Designing an antibody against human PPT2

This site on the human lysosomal thioesterase PPT2 mixes greasy side chains, charged groups and loops with polar backbone. An antibody has to cover that patchwork while compensating for the water it strips from each polar atom.

The target sequence: SYKPVIVVHGLFDSSYSFRHLLEYINETHPGTVVTVLDLFDGRESLRPLWEQVQGFREAVVPIMAKAPQGVHLICYSQGGLVCRALLSVMDDHNVDSFISLSSPQMGQYGDTDYLKWLFPTSMRSNLYRICYSPWGQEFSICNYWHDPHHDDLYLNASSFLALINGERDHPNATVWRKNFLRVGHLVLIGGPDDGVITPWQSSFFGFYDANETVLEMEEQLVYLRDSFGLKTLLARGAIVRCPMAGISHTAWHSNRTLYETCIEPWLS

The starting antibody Fv: VH: QVQLVQSGAEVKKPGSSVKVSCKASGGTFSNYAISWVRQAPGQGLEYLGYIIPIYGTANYNEKFKGRVTITADKSTSTAYMELSSLRSEDTAVYYCARGSKYFDWTPYYMDVWGQGTMVTVSS VL: DVVMTQSPLSLPVTLGQPASISCRSSQSLVHSDGDTYLYWFQQRPGQSPRRLIYKVSNRDSGVPDRFSGSGSGTDFTLKISRVEAEDVGVYYCMQGTYWPPTFGQGTKLEIK

The predicted pose of the binder on its target:
Amino acid sequence: SYKPVIVVHGLFDSSYSFRHLLEYINETHPGTVVTVLDLFDGRESLRPLWEQVQGFREAVVPIMAKAPQGVHLICYSQGGLVCRALLSVMDDHNVDSFISLSSPQMGQYGDTDYLKWLFPTSMRSNLYRICYSPWGQEFSICNYWHDPHHDDLYLNASSFLALINGERDHPNATVWRKNFLRVGHLVLIGGPDDGVITPWQSSFFGFYDANETVLEMEEQLVYLRDSFGLKTLLARGAIVRCPMAGISHTAWHSNRTLYETCIEPWLS
Amino acid sequence: QVQLVQSGAEVKKPGSSVKVSCKASGGTFSNYAISWVRQAPGQGLEYLGYIIPIYGTANYNEKFKGRVTITADKSTSTAYMELSSLRSEDTAVYYCARGSKYFDWTPYYMDVWGQGTMVTVSS
Amino acid sequence: DVVMTQSPLSLPVTLGQPASISCRSSQSLVHSDGDTYLYWFQQRPGQSPRRLIYKVSNRDSGVPDRFSGSGSGTDFTLKISRVEAEDVGVYYCMQGTYWPPTFGQGTKLEIK
Repeated sequence: SYKPVIVVHGLFDSSYSFRHLLEYINETHPGTVVTVLDLFDGRESLRPLWEQVQGFREAVVPIMAKAPQGVHLICYSQGGLVCRALLSVMDDHNVDSFISLSSPQMGQYGDTDYLKWLFPTSMRSNLYRICYSPWGQEFSICNYWHDPHHDDLYLNASSFLALINGERDHPNATVWRKNFLRVGHLVLIGGPDDGVITPWQSSFFGFYDANETVLEMEEQLVYLRDSFGLKTLLARGAIVRCPMAGISHTAWHSNRTLYETCIEPWLS
Repeated sequence: QVQLVQSGAEVKKPGSSVKVSCKASGGTFSNYAISWVRQAPGQGLEYLGYIIPIYGTANYNEKFKGRVTITADKSTSTAYMELSSLRSEDTAVYYCARGSKYFDWTPYYMDVWGQGTMVTVSS
Repeated sequence: DVVMTQSPLSLPVTLGQPASISCRSSQSLVHSDGDTYLYWFQQRPGQSPRRLIYKVSNRDSGVPDRFSGSGSGTDFTLKISRVEAEDVGVYYCMQGTYWPPTFGQGTKLEIK
């Protein structure tokens, strides 16, 4: 039978959003146990990401214990950052495929309706003033805000992204890298028509340099230093890059072609 | 500098299909978006879709989904647009245009255009 | 789809005089990356479209400086400071912020 699938949702999201994805899995992999974790829904998704990681860790432990052959993770948007941190902090995870569905893995530098609603007078050029403060770091959105024009503030103030990327020293960095490297496959999904993730290449570990030129994964310092294992995973053939055009941010889990091309092959 | 050269004019009957080619020379092809746009006689411009050849996948305007197929051949630096179930309202000049590089995707730049291919559908 | 509305649709202009073309979108064209993907194209009689302006106000290489673009949000303008005979043709605005890209109806510029 097929490995169980654990689904982790994104910002201002809930388990209902994945009903089409569940339907597709049932059609192609009948009998698969799929659990969409119903934690940190709606406004609760604004809680600090380390708090969310702890809560999701507690929820996945019994699921993984019942599946000694392994599980798969499908993690959407902000949820992909939660999942990557889970893989780093859990020395006993048994994840085969980590499927990252349009997640801001290298951070976010884009004005969105959510940010305008939350911080109405802010623009991406000045949001660093809020996000790189202790108060701002209490919001999940700010935990992965990555202003390429204030890298020194990012490196000093980020309580989450700079740590899990190994961009700031942490006593657990070596252990986190070892744990993350236990994953069987890292499947990166995203595309140019997403409309929310900025730059959209963040879903593939690309990001802006100081001139807002996008550098791909292999040009990033965290890759070159192998800070959390990307270079090692790529050398093993464990990284799958599956870009797809024509999909908006809210449609990644409800597009059949995307599922069949980018997700289905990795749900052994 | 890149040039886009399209195949010649076509006259088709209703219900048939047409395949227009767009060959790139003088620059890189596979990692740039190639867009298709049409213009009926005396009318404005209408966007059909694009392909990024290094992906191998295309995106289509919903109006044409099911009738249009956009493909690319990286080895010959040629993009193709095929329109099926032709109707008289499909009579138009069809243009290809180069967009931005896939890695630094900038929406629908279309900075270099082909010369256009007239497709006439007559009953 | 985002509706792009141009005015005027026909613009007779005396040589050497200024011309102004308006373009309005049905929603804001500000992208999440902070840029506004509003483009202007020129189509001379019998020719392919040619891009003049990208991202509201940036002139392409080889475009004379008598052409300028401006605007923000939903309202955009293309100006020609002194119309020359070679400027005859149809001008289109296009938005690229939202899928699918959409064009205005076109403005036919003619010399009176």

All structures and binding effects here are predicted by computation, and none is measured. Numbering runs sequentially along each chain. Each candidate modifies the best design so far, called the parent sequence.

Candidate 1. Heavy-chain phenylalanine 103 goes to tyrosine and light-chain aspartate 35 to asparagine. The starting antibody has no reliable placement on PPT2, so their contacts are unknown. Swapped into the parent sequence, the substitutions leave predicted binding equally poor and are dropped.

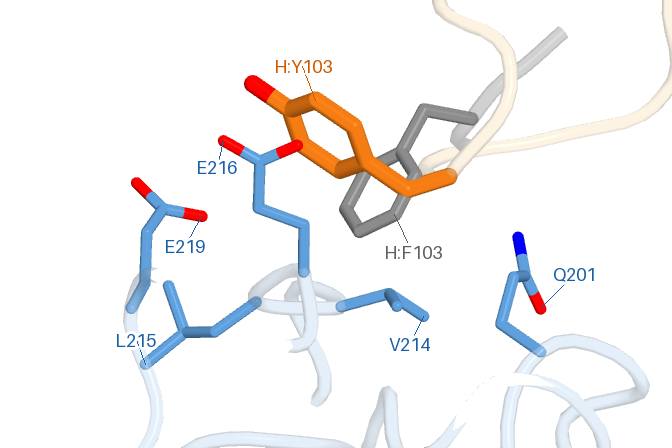
Heavy-chain phenylalanine 103 (gray) to tyrosine (orange), with target Gln201, Val214, Leu215 and Glu216 in blue. Only one of the repeated predictions is pictured each time, with dashes for its possible hydrogen bonds; the discussion ignores those that don't recur across predictions.

Candidate 2. Heavy-chain alanine 58 to proline accompanies light-chain aspartate 35 to asparagine, again with no known contacts. With this pair, affinity will probably stay put. The placement remains uncertain, and the parent sequence stands.

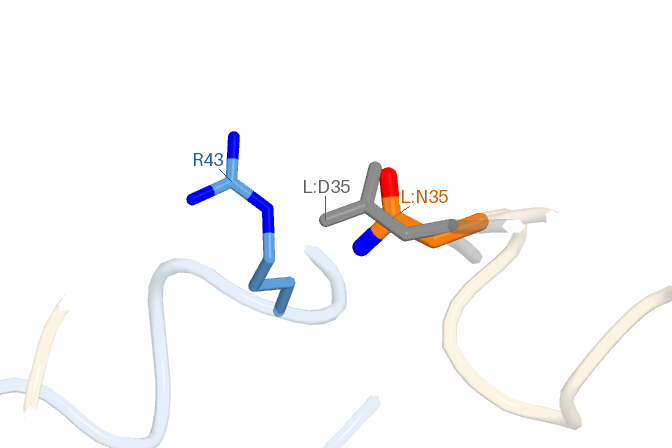
Light-chain aspartate 35 to asparagine, old binder overlaid on the new pose, with target Arg43.

Candidate 3. Heavy-chain isoleucine 54 to glutamate joins light-chain aspartate 35 to asparagine in the same unplaced antibody. According to the prediction, this candidate binds far better, and it becomes the parent sequence. It now adopts a definite pose, yet neither new residue steadily touches PPT2, so contacts do not explain the gain.

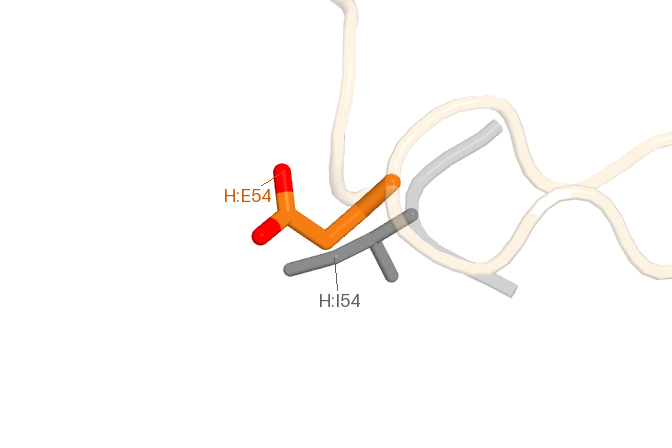
Heavy-chain isoleucine 54 to glutamate, overlaid, with no target residue close enough to draw.

Candidate 4. Light-chain serine 32, which grazes target Gly195, Val196 and Thr198, changes to phenylalanine. The substitution severely impairs predicted binding and is discarded. The pose becomes unreliable, perhaps because the ring lacks room in this arrangement.

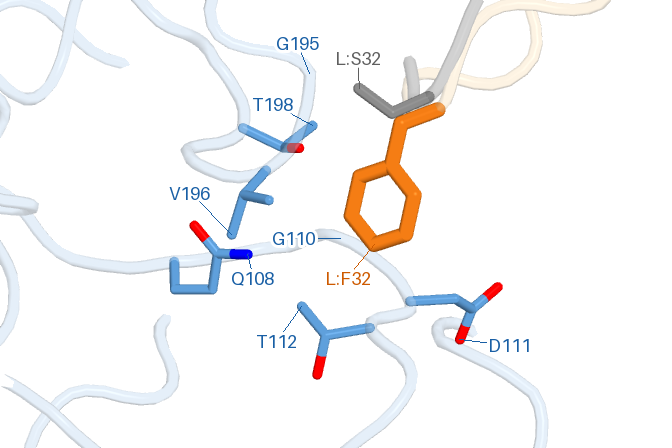
Light-chain serine 32 to phenylalanine, with target Gly195, Val196 and Thr198.

Candidate 5. The heavy-chain substitutions are glutamate 54 to isoleucine and tryptophan 105 to serine. Only the tryptophan has steady contacts, against target Trp200 and Phe204. Affinity will probably fall sharply, so neither is kept. No clear pose survives, and either change could be responsible.

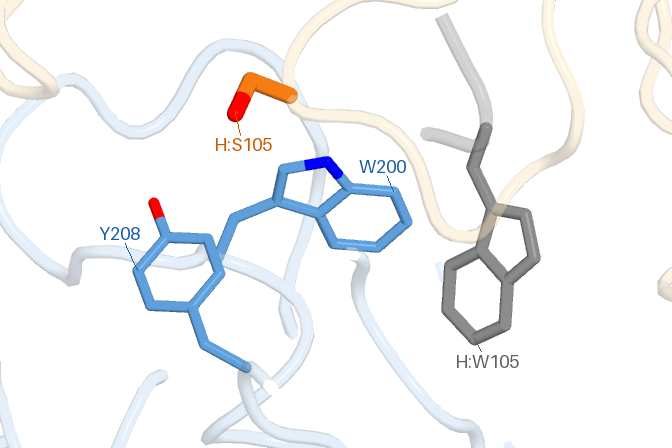
Heavy-chain tryptophan 105 to serine, overlaid, with target Trp200 and Tyr208.

Candidate 6. Heavy-chain tyrosine 102, without a steady partner, goes to tryptophan, and heavy-chain threonine 106, brushing target Pro192, to leucine. The candidate is predicted to bind far better, and both carry forward. Trp102 nestles against target Trp200, Phe204 and Pro243, while Leu106 rests on Pro192. Together they plausibly bury more nonpolar surface.

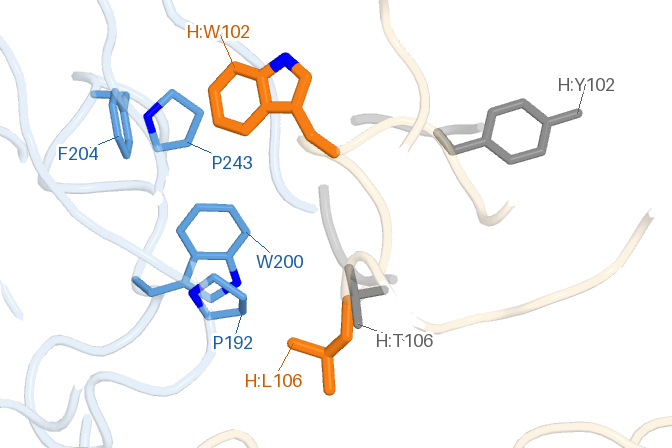
Heavy-chain tyrosine 102 to tryptophan and threonine 106 to leucine, overlaid, with target Pro192, Trp200, Phe204 and Pro243.

Candidate 7. Heavy-chain aspartate 104 goes to glycine, tryptophan 105 to serine and leucine 106 to threonine. Of these, only the leucine currently holds a contact, with target Pro192. The substitutions greatly weaken modelled binding and are dropped. The pose is lost, possibly because glycine loosens the loop.

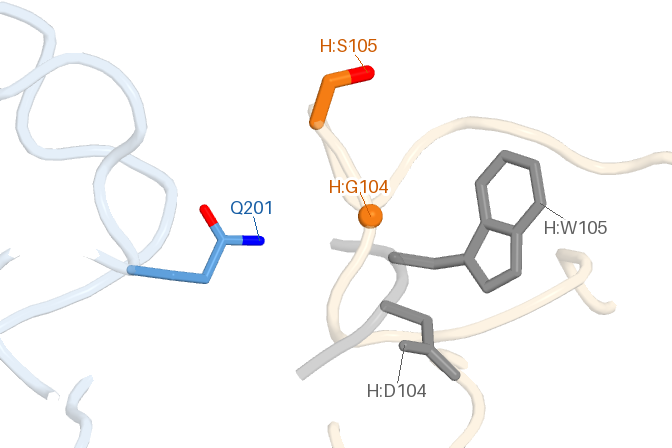
Heavy-chain aspartate 104 to glycine and tryptophan 105 to serine, with target Gln201.

Candidate 8. Heavy-chain phenylalanine 103 to leucine accompanies the same tryptophan 105 to serine and leucine 106 to threonine. The phenylalanine lies against target Gln201, Gly206 and Val214 through Glu216, its backbone hydrogen-bonding to Gln201. Affinity is expected to drop steeply, and the parent sequence stays. No dependable pose emerges; leucine may cover this patch poorly.

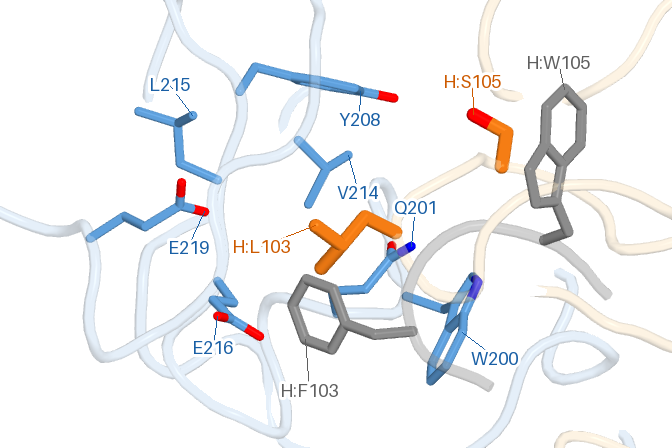
Heavy-chain phenylalanine 103 to leucine and tryptophan 105 to serine, with target Trp200, Gln201, Val214 and Glu216.

Candidate 9. Heavy-chain asparagine 59, hydrogen-bonded to the backbone of target Ala245, goes to serine, again with tryptophan 105 to serine and leucine 106 to threonine. This candidate is predicted to bind better and is adopted. Ser59 keeps the bond and presses against Ala245. Heavy-chain Tyr50 loses its Ala245 bond, while light-chain Trp99 gains a backbone bond to target Asp193. Since the shared substitutions are tolerated here, suspicion for the previous two losses falls on heavy-chain Gly104 and Leu103.

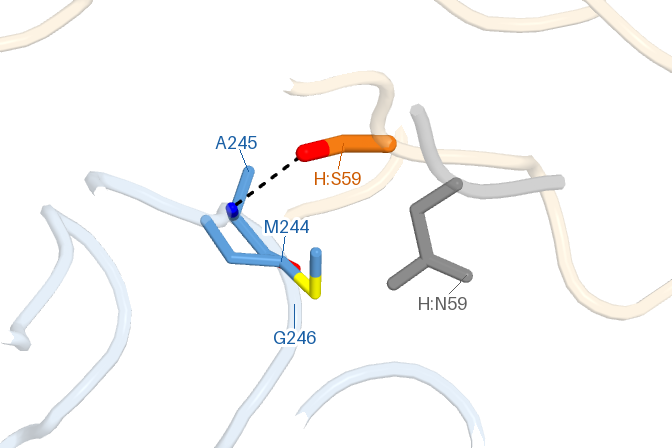
Heavy-chain asparagine 59 to serine, with target Met244, Ala245 and Gly246.

Candidate 10. Heavy-chain threonine 57 goes to valine and serine 59 to asparagine. The threonine contacts target Cys242 and hydrogen-bonds to the Pro243 backbone; the serine holds Ala245. The pair impairs predicted binding and is rejected. Asn59 still bonds to Ala245, but Val57 shifts to target Met244. Valine lacks threonine's hydroxyl, so the missing Pro243 bond is a likely cost.

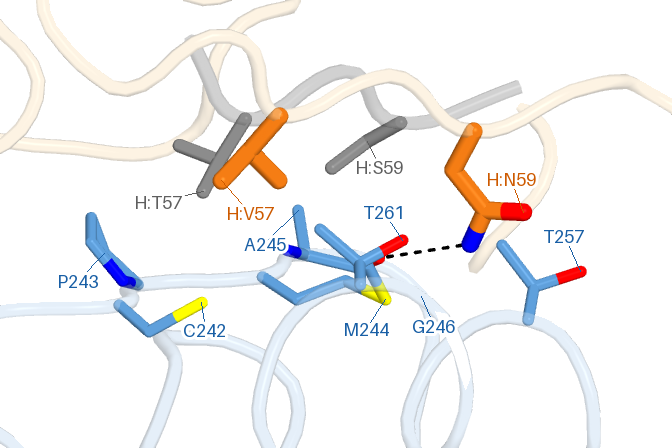
Heavy-chain threonine 57 to valine and serine 59 to asparagine, with target Cys242 through Gly246.

Candidate 11. Heavy-chain alanine 33 goes to tyrosine and serine 59 to asparagine; light-chain histidine 31 goes to arginine and serine 32 to phenylalanine. Beforehand, Ser59 holds target Ala245, Ser32 skims target Arg124, and the others lack steady partners. Affinity will probably increase, and all four are kept. Arg31 forms a salt bridge with target Asp193 and bonds to the Pro192 backbone. Tyr33 and Asn59 engage Ala245, while Phe32 covers target Gly195. These contacts may share the credit, and the contrast with candidate 4 suggests that Phe32 depends on its surroundings.

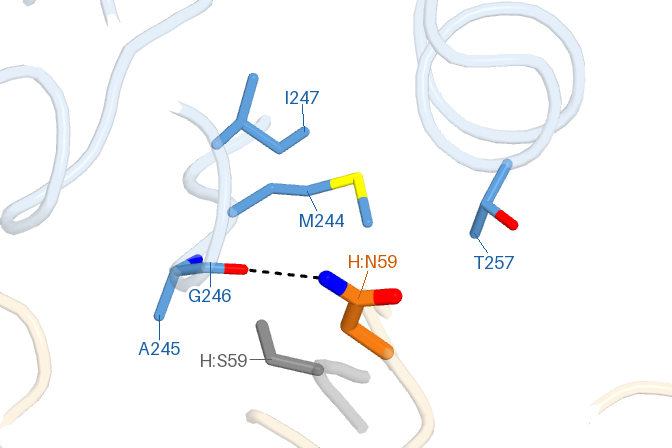
Heavy-chain serine 59 to asparagine, with target Met244, Ala245 and Gly246.

Candidate 12. Heavy-chain threonine 57 and asparagine 59 both go to valine, phenylalanine 103 to asparagine and tyrosine 108 to leucine. The originals hydrogen-bond to target Pro243, Ala245, Gln201 and Asp193, respectively. The candidate is predicted to bind far worse and is set aside. It has no trustworthy pose, probably because several anchors change at once.

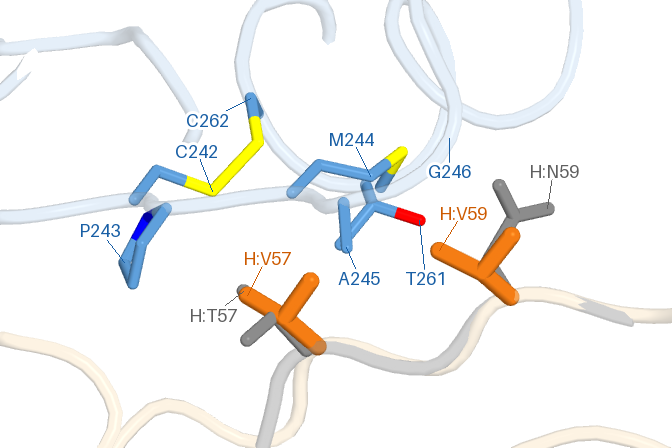
Heavy-chain threonine 57 and asparagine 59 to valine, with target Cys242 through Gly246.

Candidate 13. Heavy-chain asparagine 31 goes to threonine, tyrosine 50 to isoleucine and proline 107 to alanine; light-chain phenylalanine 32 goes to tyrosine and aspartate 33 to threonine. Only Tyr50, bonded to target Ala245, and Phe32, against target Gly195, have steady contacts. The set slightly boosts computed binding and carries forward. Ile50 touches Ala245 without the hydrogen bond, suggesting that bond is dispensable. The other new residues make glancing contacts at most, leaving the gain unexplained.

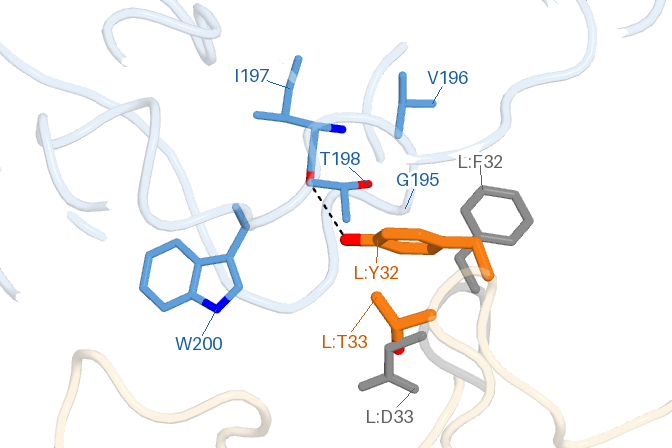
Light-chain phenylalanine 32 to tyrosine and aspartate 33 to threonine, with target Gly195 through Thr198.

Candidate 14. Heavy-chain alanine 107 goes to proline, light-chain threonine 33 to glutamate and light-chain tyrosine 98 to arginine. The alanine brushes target Pro192 and Ala245, the threonine grazes target Thr198, and the tyrosine has no lasting contact. Affinity will probably stay about the same, so the parent sequence remains. The new residues engage little, and added packing by light-chain Tyr32 against target Val196 and Ile197 brings no evident net benefit.

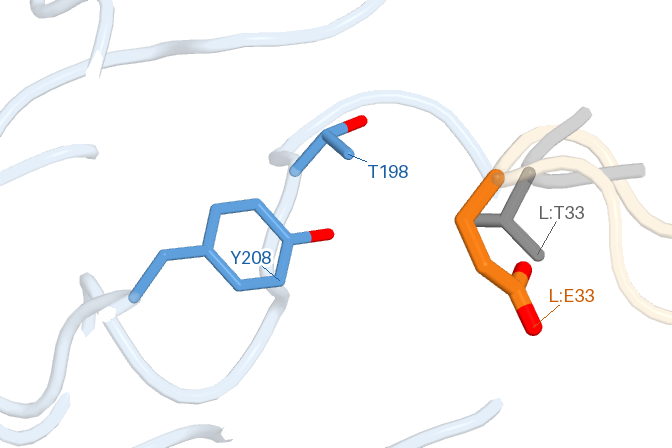
Light-chain threonine 33 to glutamate, with target Thr198 and Tyr208.

Candidate 15. Heavy-chain phenylalanine 103, lying against target Gln201 and Glu216, changes to lysine. According to the prediction, this candidate binds far worse, and it is dropped. Lysine keeps the backbone bond to Gln201 and even forms a salt bridge with Glu216. However, packing against Gln201 disappears, and heavy-chain Trp102 loses target Phe204 and Arg241. The ring probably seats the loop in a way that a charge pair cannot.

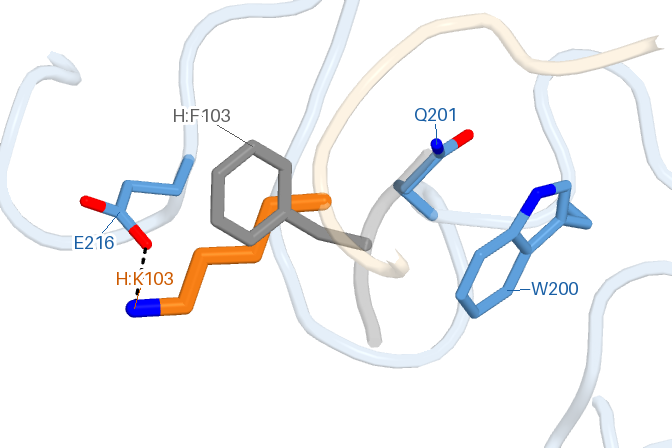
Heavy-chain phenylalanine 103 to lysine, with target Trp200, Gln201 and Glu216.

Candidate 16. Heavy-chain aspartate 104, whose backbone bonds to target Trp200, goes to glutamine, and light-chain tryptophan 99, resting on target Gly246, to aspartate. The substitutions badly impair predicted binding and are discarded. The placement becomes uncertain, which could reflect a reshaped loop, lost aromatic packing or both.

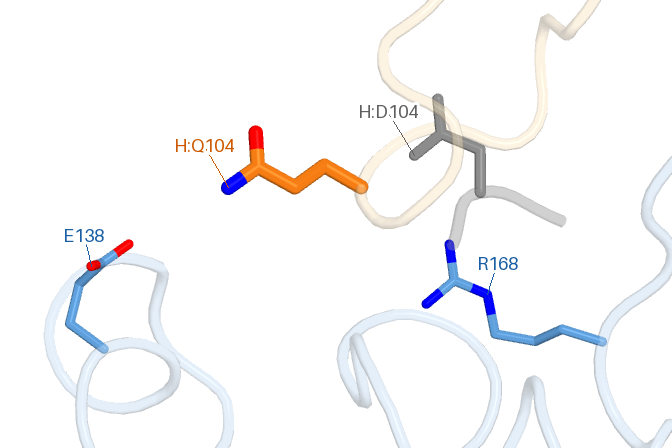
Heavy-chain aspartate 104 to glutamine, overlaid, with target Glu138 and Arg168.

Candidate 17. Heavy-chain glycine 56, grazing target Thr261, goes to serine, and heavy-chain alanine 107, brushing target Pro192 and Ala245, to proline. Affinity will probably rise slightly, and both are kept. Ser56 still only skims Thr261, but Pro107 settles against Pro192 and heavy-chain Ser105 bonds to target Trp200. Proline may steady the loop here, although candidates 13 and 14 show no consistent advantage for it.

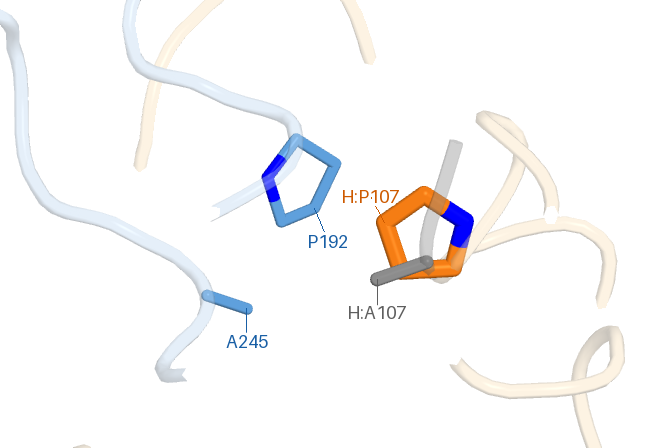
Heavy-chain alanine 107 to proline, with target Pro192 and Ala245.

Candidate 17 is the best design overall, with a confidently modelled interface and far better predicted binding than the start. It gains heavy-chain Thr31, Tyr33, Ile50, Glu54, Ser56, Trp102 and Ser105, plus light-chain Arg31, Tyr32, Thr33 and Asn35.

Its sequence: VH: QVQLVQSGAEVKKPGSSVKVSCKASGGTFSTYYISWVRQAPGQGLEYLGIIIPEYSTANYNEKFKGRVTITADKSTSTAYMELSSLRSEDTAVYYCARGSKWFDSTPYYMDVWGQGTMVTVSS VL: DVVMTQSPLSLPVTLGQPASISCRSSQSLVRYTGNTYLYWFQQRPGQSPRRLIYKVSNRDSGVPDRFSGSGSGTDFTLKISRVEAEDVGVYYCMQGTYWPPTFGQGTKLEIK

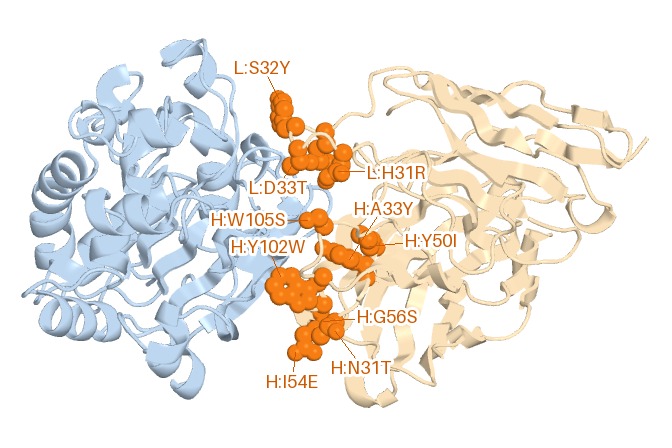
The final complex, with PPT2 pale blue, the antibody pale orange and side chains that differ from the start as orange spheres.

So what does PPT2 want from a binder? The predictions favor an aromatic core: heavy-chain Trp102 against target Trp200, Phe204, Arg241 and Pro243, and heavy-chain Phe103 across target Gln201 and Val214 through Glu216. Beside it, they favor small hydrogen-bond donors facing the target backbone, with heavy-chain Thr57 at Pro243 and asparagine or serine at heavy-chain 59 for Ala245. Light-chain Arg31 and heavy-chain Tyr108 supply a positive charge and a hydroxyl for target Asp193. Rings at heavy-chain 33 and light-chain 32 and 99 cover the target's small Ala245, Gly195 and Gly246, respectively.

The clearest predicted warning is against trading the heavy-chain Phe103 ring for lysine, even to gain a salt bridge. Grouped substitutions also argue, less firmly, against removing the heavy-chain Thr57 hydroxyl or replacing heavy-chain Glu54, heavy-chain Asp104 or light-chain Trp99.